Side-chain edits in a minibinder for an FeS cluster biogenesis protein

The target was an FeS cluster biogenesis domain-containing protein from Bacillaceae.

Target sequence: MTIKIDQNAFKWFEQEFDTPKPFHIRLYPQYAGFGDKNKGYSLAFSLEAPAIAAEQQEIDGITFFVEANDTWFFDETDVELKLSDTSGEIFANYIEHN

Starting minibinder: SRSELDKILFEEASQEADALADRLQAIVDDDSLSPEEQEALLKAEQARQMDEVAAEYESGASESNFQEILALVFATLQRALRKLRAKVAQ

Predicted starting complex, target first:
Amino acid sequence: MTIKIDQNAFKWFEQEFDTPKPFHIRLYPQYAGFGDKNKGYSLAFSLEAPAIAAEQQEIDGITFFVEANDTWFFDETDVELKLSDTSGEIFANYIEHN
Amino acid sequence: SRSELDKILFEEASQEADALADRLQAIVDDDSLSPEEQEALLKAEQARQMDEVAAEYESGASESNFQEILALVFATLQRALRKLRAKVAQ
Repeated sequence: MTIKIDQNAFKWFEQEFDTPKPFHIRLYPQYAGFGDKNKGYSLAFSLEAPAIAAEQQEIDGITFFVEANDTWFFDETDVELKLSDTSGEIFANYIEHN
Repeated sequence: SRSELDKILFEEASQEADALADRLQAIVDDDSLSPEEQEALLKAEQARQMDEVAAEYESGASESNFQEILALVFATLQRALRKLRAKVAQ
């Protein structure tokens, strides 16, 4: 799986996390009762250093990563982080592998 | 595309998310609570809001509208949790 961050989503992360670069953002599944992958989990973000990262993407001083224990949530998909024009919040677009 | 019902439901959810954000901020600002109590209350509020989103889905919201409402409510909680954790780290 790969992590893609849309330009507007990246700007959102720069503004949302008030901390000097460089820093790390963990992408992880959090149980919410409902989720776009029909597993009851939704994607959450946390400011923390990697322990055992399975996937990383560094853009302009910010490293987005997924821990090895969380790869089950992504299965055979890539994740694209986008900013909603309607709500102004981050959402994930999961792209199937062929 | 979004039906008239979807538009109404999303507008209501957006207003409810604004009110939710205010309630969560009041919890974060409540100095009579321990950080553990504050976090528990934030998570309890999330559970309540997720039940309300489920009810809206059963009332005929489209799948895409449901996902946008879920994202809005979830992000509102995550923002409050992040503010609480930053406050505690000081």

Nothing here was measured; every structure and every effect on binding was computed.

Design 1. The binder edit p.Asn65Met was expected to enhance affinity. Asn65, in helix 3, had no stable partner, whereas methionine rested against the target's loop residue Thr86, plausibly covering its methyl group. Hydrogen bonds also appeared from binder Gln46 to target Gln30 and from binder Glu68 to target Ser84 and Ser87. This became the working design.

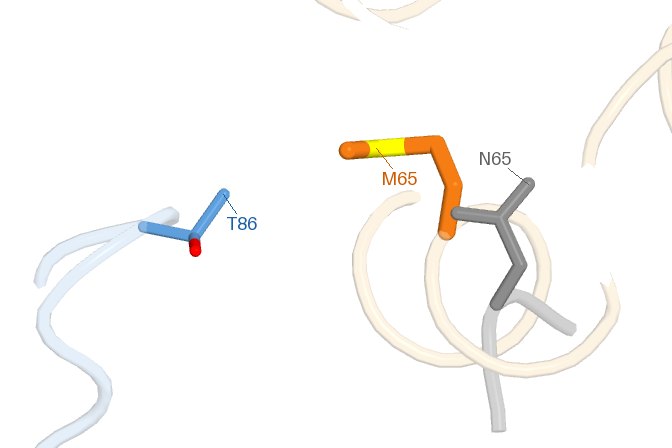
The edit p.Asn65Met beside target Thr86, with the old side chain gray, the new one orange and target residues blue. The close-ups each come from a single predicted structure, whose polar contacts are dashed; the text counts only contacts that most of the models share.

Design 2. With p.Gln46Tyr + p.Gln78Met, the binder was predicted to bind far more weakly. Both glutamines, in helices 2 and 3 respectively, had hydrogen-bonded to target Gln30. Disturbing this polar cluster may have been costly, but the variant could not be placed reliably on the target.

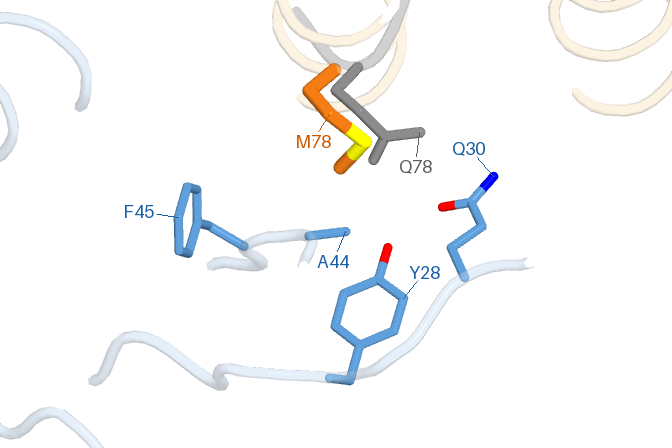
The edit p.Gln78Met, overlaid on the earlier pose, near target Tyr28, Gln30 and Ala44.

Design 3. The predicted effect of p.Gln78Arg + p.Arg79Met was strongly negative. Binder Gln78 had contacted target Gln30 and Ala44, and Arg79 had formed salt bridges with target Glu16 and Glu89. No trustworthy complex emerged, though uncharged methionine could not have kept those bridges.

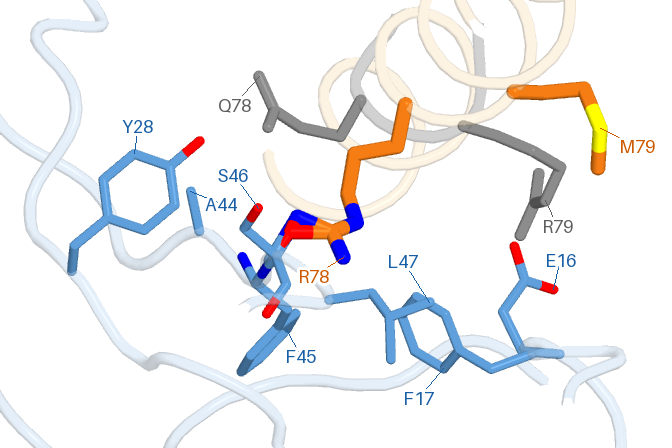
The edits p.Gln78Arg + p.Arg79Met near target Glu16, Phe17, Tyr28 and Ala44.

Design 4. The pair p.Phe74Ile + p.Arg85Pro was expected to reduce affinity greatly. Binder Phe74 had nestled against target Ala32, Phe34, Ser42 and Leu43, while Arg85 had hydrogen-bonded to target Tyr28. The new arrangement was uncertain; isoleucine may have covered too little surface, or proline may have distorted helix 3.

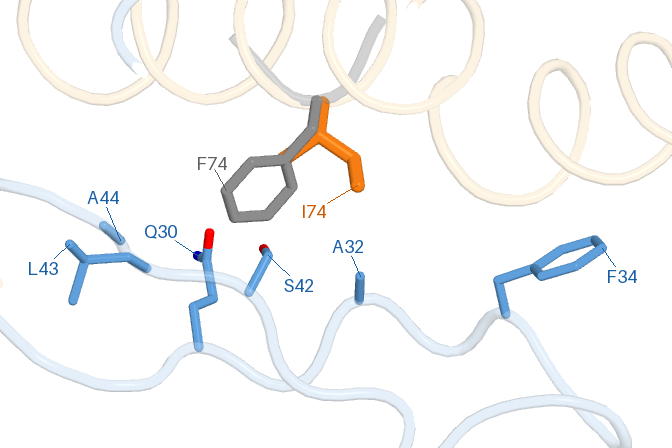
The edit p.Phe74Ile among target Ala32, Phe34, Ser42 and Leu43.

Design 5. At the same positions, p.Phe74Met + p.Arg85Ile was predicted to bind worse. The binder shifted, with Met74 lying against target Gln30 instead of the patch the ring had covered, and Ile85 losing the bond to target Tyr28. A flexible chain may have substituted poorly for a broad aromatic face, although the two edits were not separated.

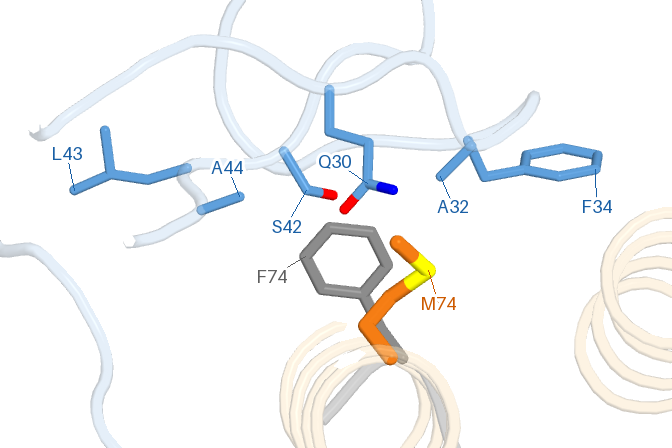
The edit p.Phe74Met among target Gln30, Ala32, Phe34 and Ser42.

Design 6. For p.Ala71Val + p.Arg79Asp, the predicted effect was large and negative. Binder Ala71 had only grazed target Phe34, whereas Arg79 had bridged target Glu16 and Glu89. Aspartate would probably repel those carboxylates, but no dependable geometry was obtained, and valine may also have contributed.

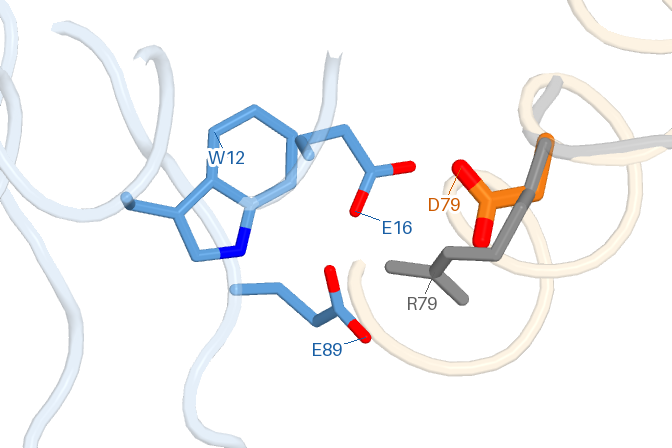
The edit p.Arg79Asp, overlaid on the earlier pose, near target Trp12, Glu16 and Glu89.

Design 7. The combination p.Glu68His + p.Arg82Lys was predicted to bind much worse. Binder Glu68 had hydrogen-bonded to target Ser84 and Ser87, and Arg82 had paired with target Glu16 while lying against Phe17. The variant's contacts were unresolved. Lysine kept the charge, so the cost may have lain in losing arginine's flat guanidinium group, the serine bonds, or both.

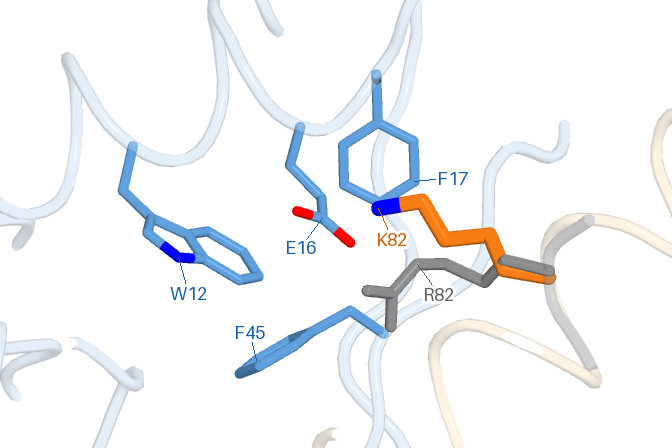
The edit p.Arg82Lys, overlaid on the earlier pose, near target Glu16 and Phe17.

Design 8. Together, p.Leu81Asn + p.Arg82His were expected to reduce affinity sharply. Binder Leu81 had merely brushed target Gln30. Histidine, shorter than arginine and mostly neutral, was unlikely to keep the salt bridge to target Glu16, and asparagine may have weakened helix 3. No convincing binding mode was available to check either idea.

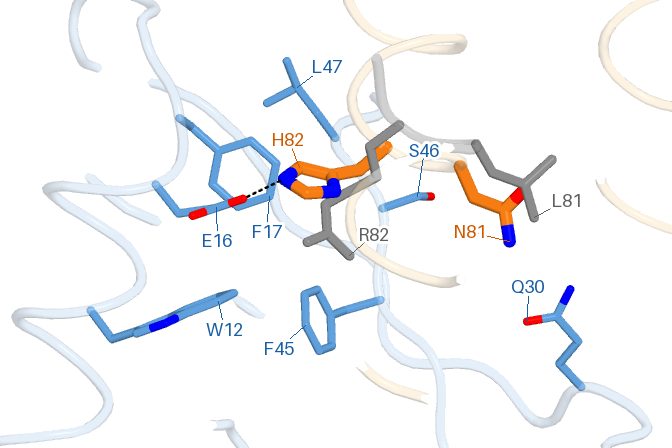
The edits p.Leu81Asn + p.Arg82His near target Glu16, Phe17 and Gln30.

Design 9. The single edit p.Phe10Leu had a strongly negative predicted effect. From helix 1, Phe10 had leaned on the target loop at Thr86 and Ser87, and with leucine the binder found no well-defined position. Hydrophobicity alone was apparently insufficient; the ring's size or flatness may have mattered.

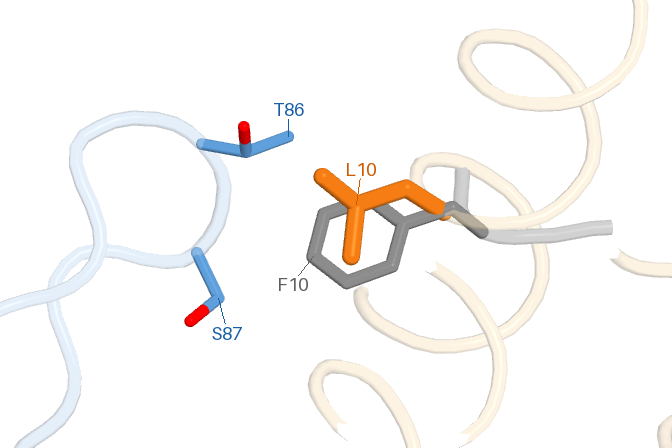
The edit p.Phe10Leu beside target Thr86 and Ser87.

Design 10. Carrying p.Arg2Gln + p.Ala71Asn, the binder was predicted to bind far more tightly. Asn71 hydrogen-bonded to the backbone of target Ile90, a strand residue, although binder Glu68 lost its bond to target Ser87. Position 2, in helix 1, made no lasting contact in either form. The new backbone bond offered a plausible explanation, but neither edit was tested alone. Both entered the working design.

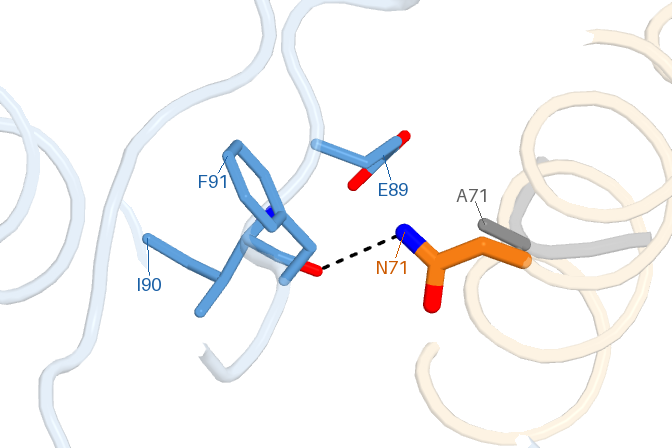
The edit p.Ala71Asn beside target Glu89, Ile90 and Phe91.

Design 11. The edits p.Phe10Gln + p.Leu70Ser were expected to reduce affinity substantially. Gln10 still touched target Thr86 but no longer Ser87. Ser70 remained against target Phe34, which binder Met50 now also reached. Contacts thus largely persisted, but polar side chains probably buried these surfaces less favorably.

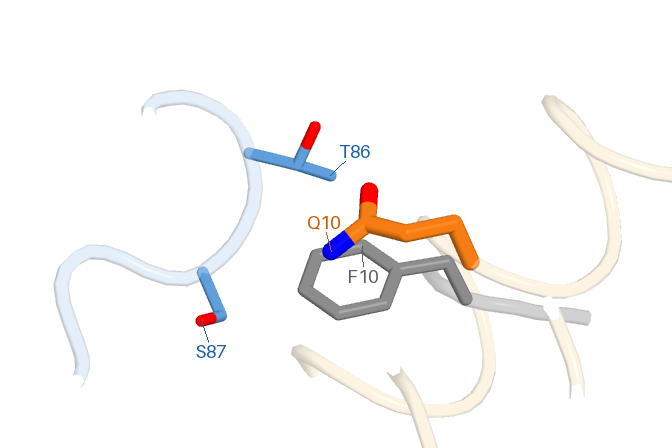
The edit p.Phe10Gln beside target Thr86 and Ser87.

Design 12. The variant p.Gln46Tyr + p.Thr76Arg was predicted to bind better, and became the working design. Gln46 had hydrogen-bonded to the backbone of target Tyr31; tyrosine instead bonded to the backbone of Ala32 and rested on that residue. Arg76, replacing a partnerless threonine in helix 3, just reached target Glu89. Binder Met50 moved from target Ala32 to Phe34, binder Phe74 exchanged target Ala44 for Phe34, and binder Ala54 left Phe34. Ring packing, charge attraction or this rearrangement could each have helped.

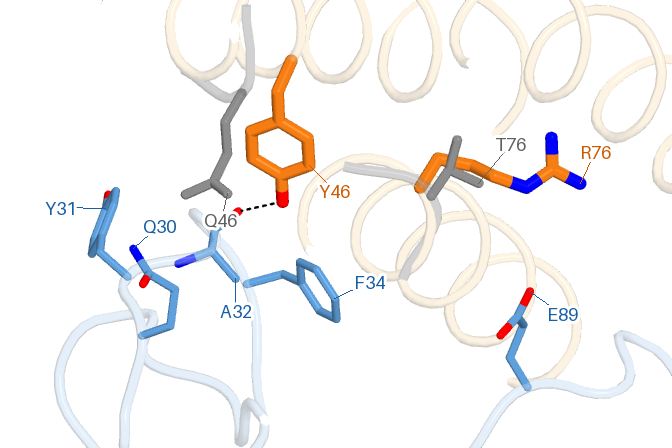
The edits p.Gln46Tyr + p.Thr76Arg with target Tyr31, Ala32, Phe34 and Glu89.

Design 13. With p.Arg76Asp + p.Gln78Tyr, the predicted effect was severely negative. Aspartate put a negative charge where arginine had approached target Glu89, and tyrosine may have been too bulky where Gln78 had met target Ala44. Both ideas remained conjecture, since the binder's placement was unclear.

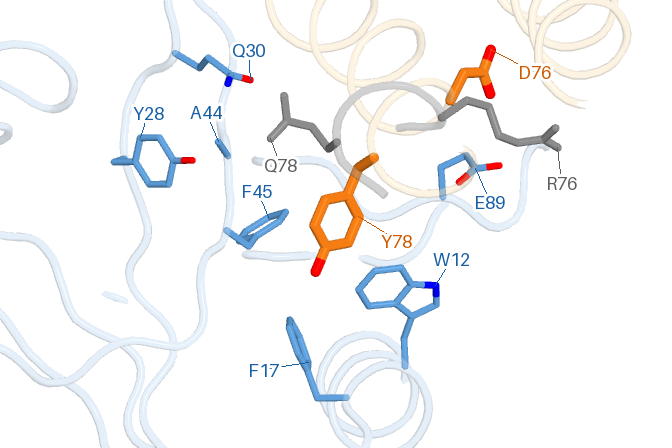
The edits p.Arg76Asp + p.Gln78Tyr with target Gln30, Ala44, Phe45 and Glu89.

Design 14. A binder bearing p.Met50Ala + p.Asn71Val was predicted to bind more weakly. In helix 2, Ala50 gave up methionine's contact with target Phe34 and only skimmed Ala32. Val71 lightly touched target Phe34, Glu89 and Ile90, but its side chain could not hydrogen-bond to the Ile90 backbone. Either loss could have explained the decline.

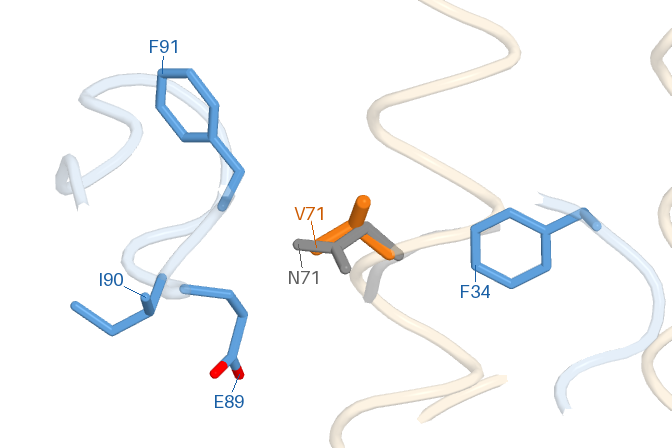
The edit p.Asn71Val near target Phe34, Glu89 and Ile90.

Design 15. The edit p.Ala54Lys was expected to leave affinity essentially unchanged. Ala54, in helix 2, no longer had a regular partner, and lysine added a hydrogen bond to the backbone of target Gly33. Desolvating and ordering the long side chain may have cancelled any gain. The edit was not kept.

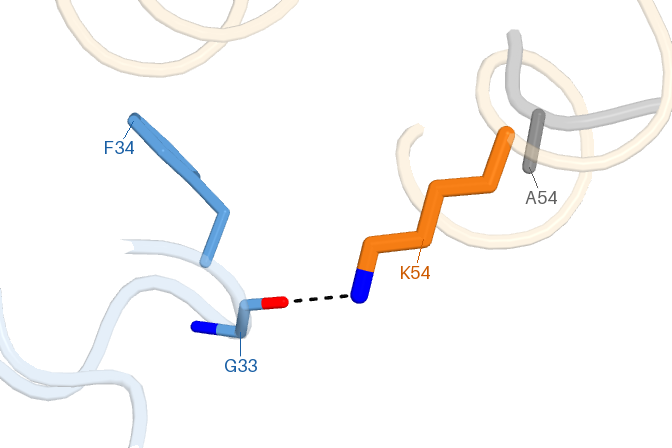
The edit p.Ala54Lys beside target Gly33 and Phe34.

Design 16. The pairing p.Asn71His + p.Gln78Trp was predicted to bind far worse. Rings replaced the amide side chains that had bonded to the backbone of target Ile90 and rested on target Ala44. Crowding at either site was plausible, though no credible complex was obtained.

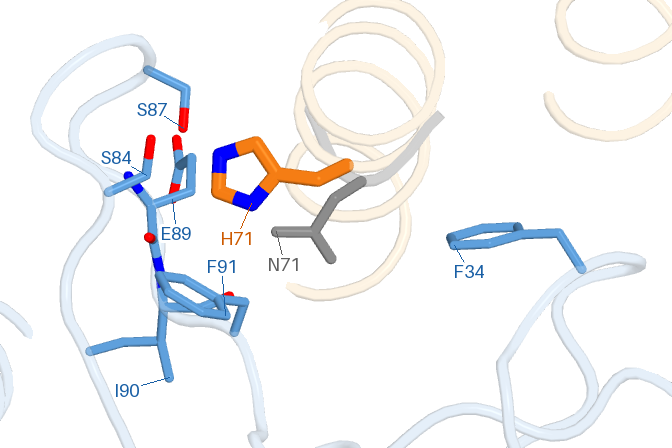
The edit p.Asn71His, overlaid on the earlier pose, near target Glu89, Ile90 and Phe91.

Design 17. For p.Leu70Lys + p.Arg85Ala, the predicted effect was roughly neutral. Lys70 lay against target Phe34 as leucine had, presumably through its methylene groups. Ala85 lost the bond to target Tyr28, while binder Gln78 gained one to the backbone of target Phe45, perhaps compensating. The working design stayed as it was.

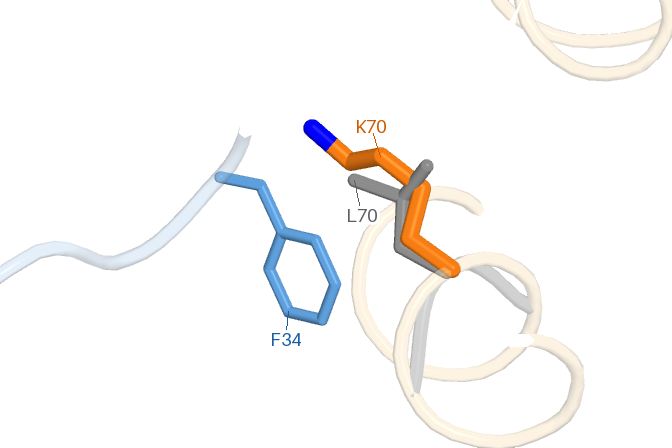
The edit p.Leu70Lys beside target Phe34.

Design 12 was the best overall. It carried p.Arg2Gln + p.Gln46Tyr + p.Asn65Met + p.Ala71Asn + p.Thr76Arg, had a confidently modelled interface, and was predicted to bind far more tightly than the start.

Final sequence: SQSELDKILFEEASQEADALADRLQAIVDDDSLSPEEQEALLKAEYARQMDEVAAEYESGASESMFQEILNLVFARLQRALRKLRAKVAQ

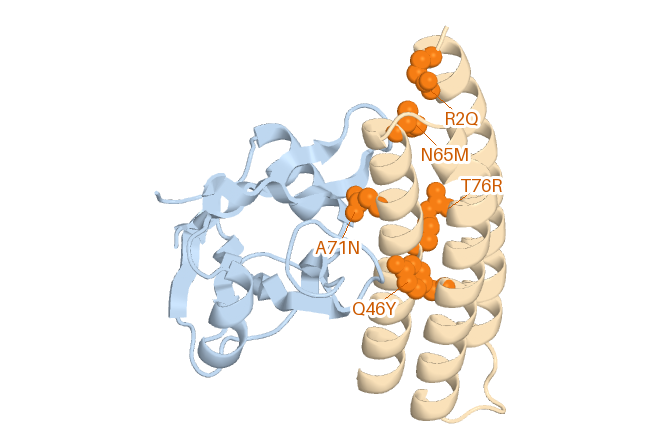
The whole final complex, with the target pale blue, the binder pale orange and side chains that differ from the start as orange spheres.

The predictions favored an interface carried mainly by binder helix 3, supported by aromatic rings from the other helices. Phe74 covered the target patch around Ala32, Phe34 and Ser42, flanked by binder Tyr46, Met50 and Leu70, while Phe10 covered target Thr86 and Ser87. Only the preferences for phenylalanine over leucine at position 10 and methionine over asparagine at 65 rested on single edits, and Met65 was not among the final steady contacts.

The favored polar groups matched their partners in size and charge: Asn71 for the target's Ile90 backbone, Glu68 for its Ser84, Gln78 beside its Ala44, and arginines at 79 and 82 for the acidic patch of Glu16 and Glu89. Binder positions 54, 70 and 85 appeared more tolerant, accepting lysine, lysine and alanine respectively.

The predictions argued against removing the rings at binder positions 10 and 74, replacing Gln78, Arg79 or Arg82, putting valine or histidine at 71, or placing aspartate near the target's glutamates. Most of these warnings came from paired edits, so they applied most securely to the combinations tried.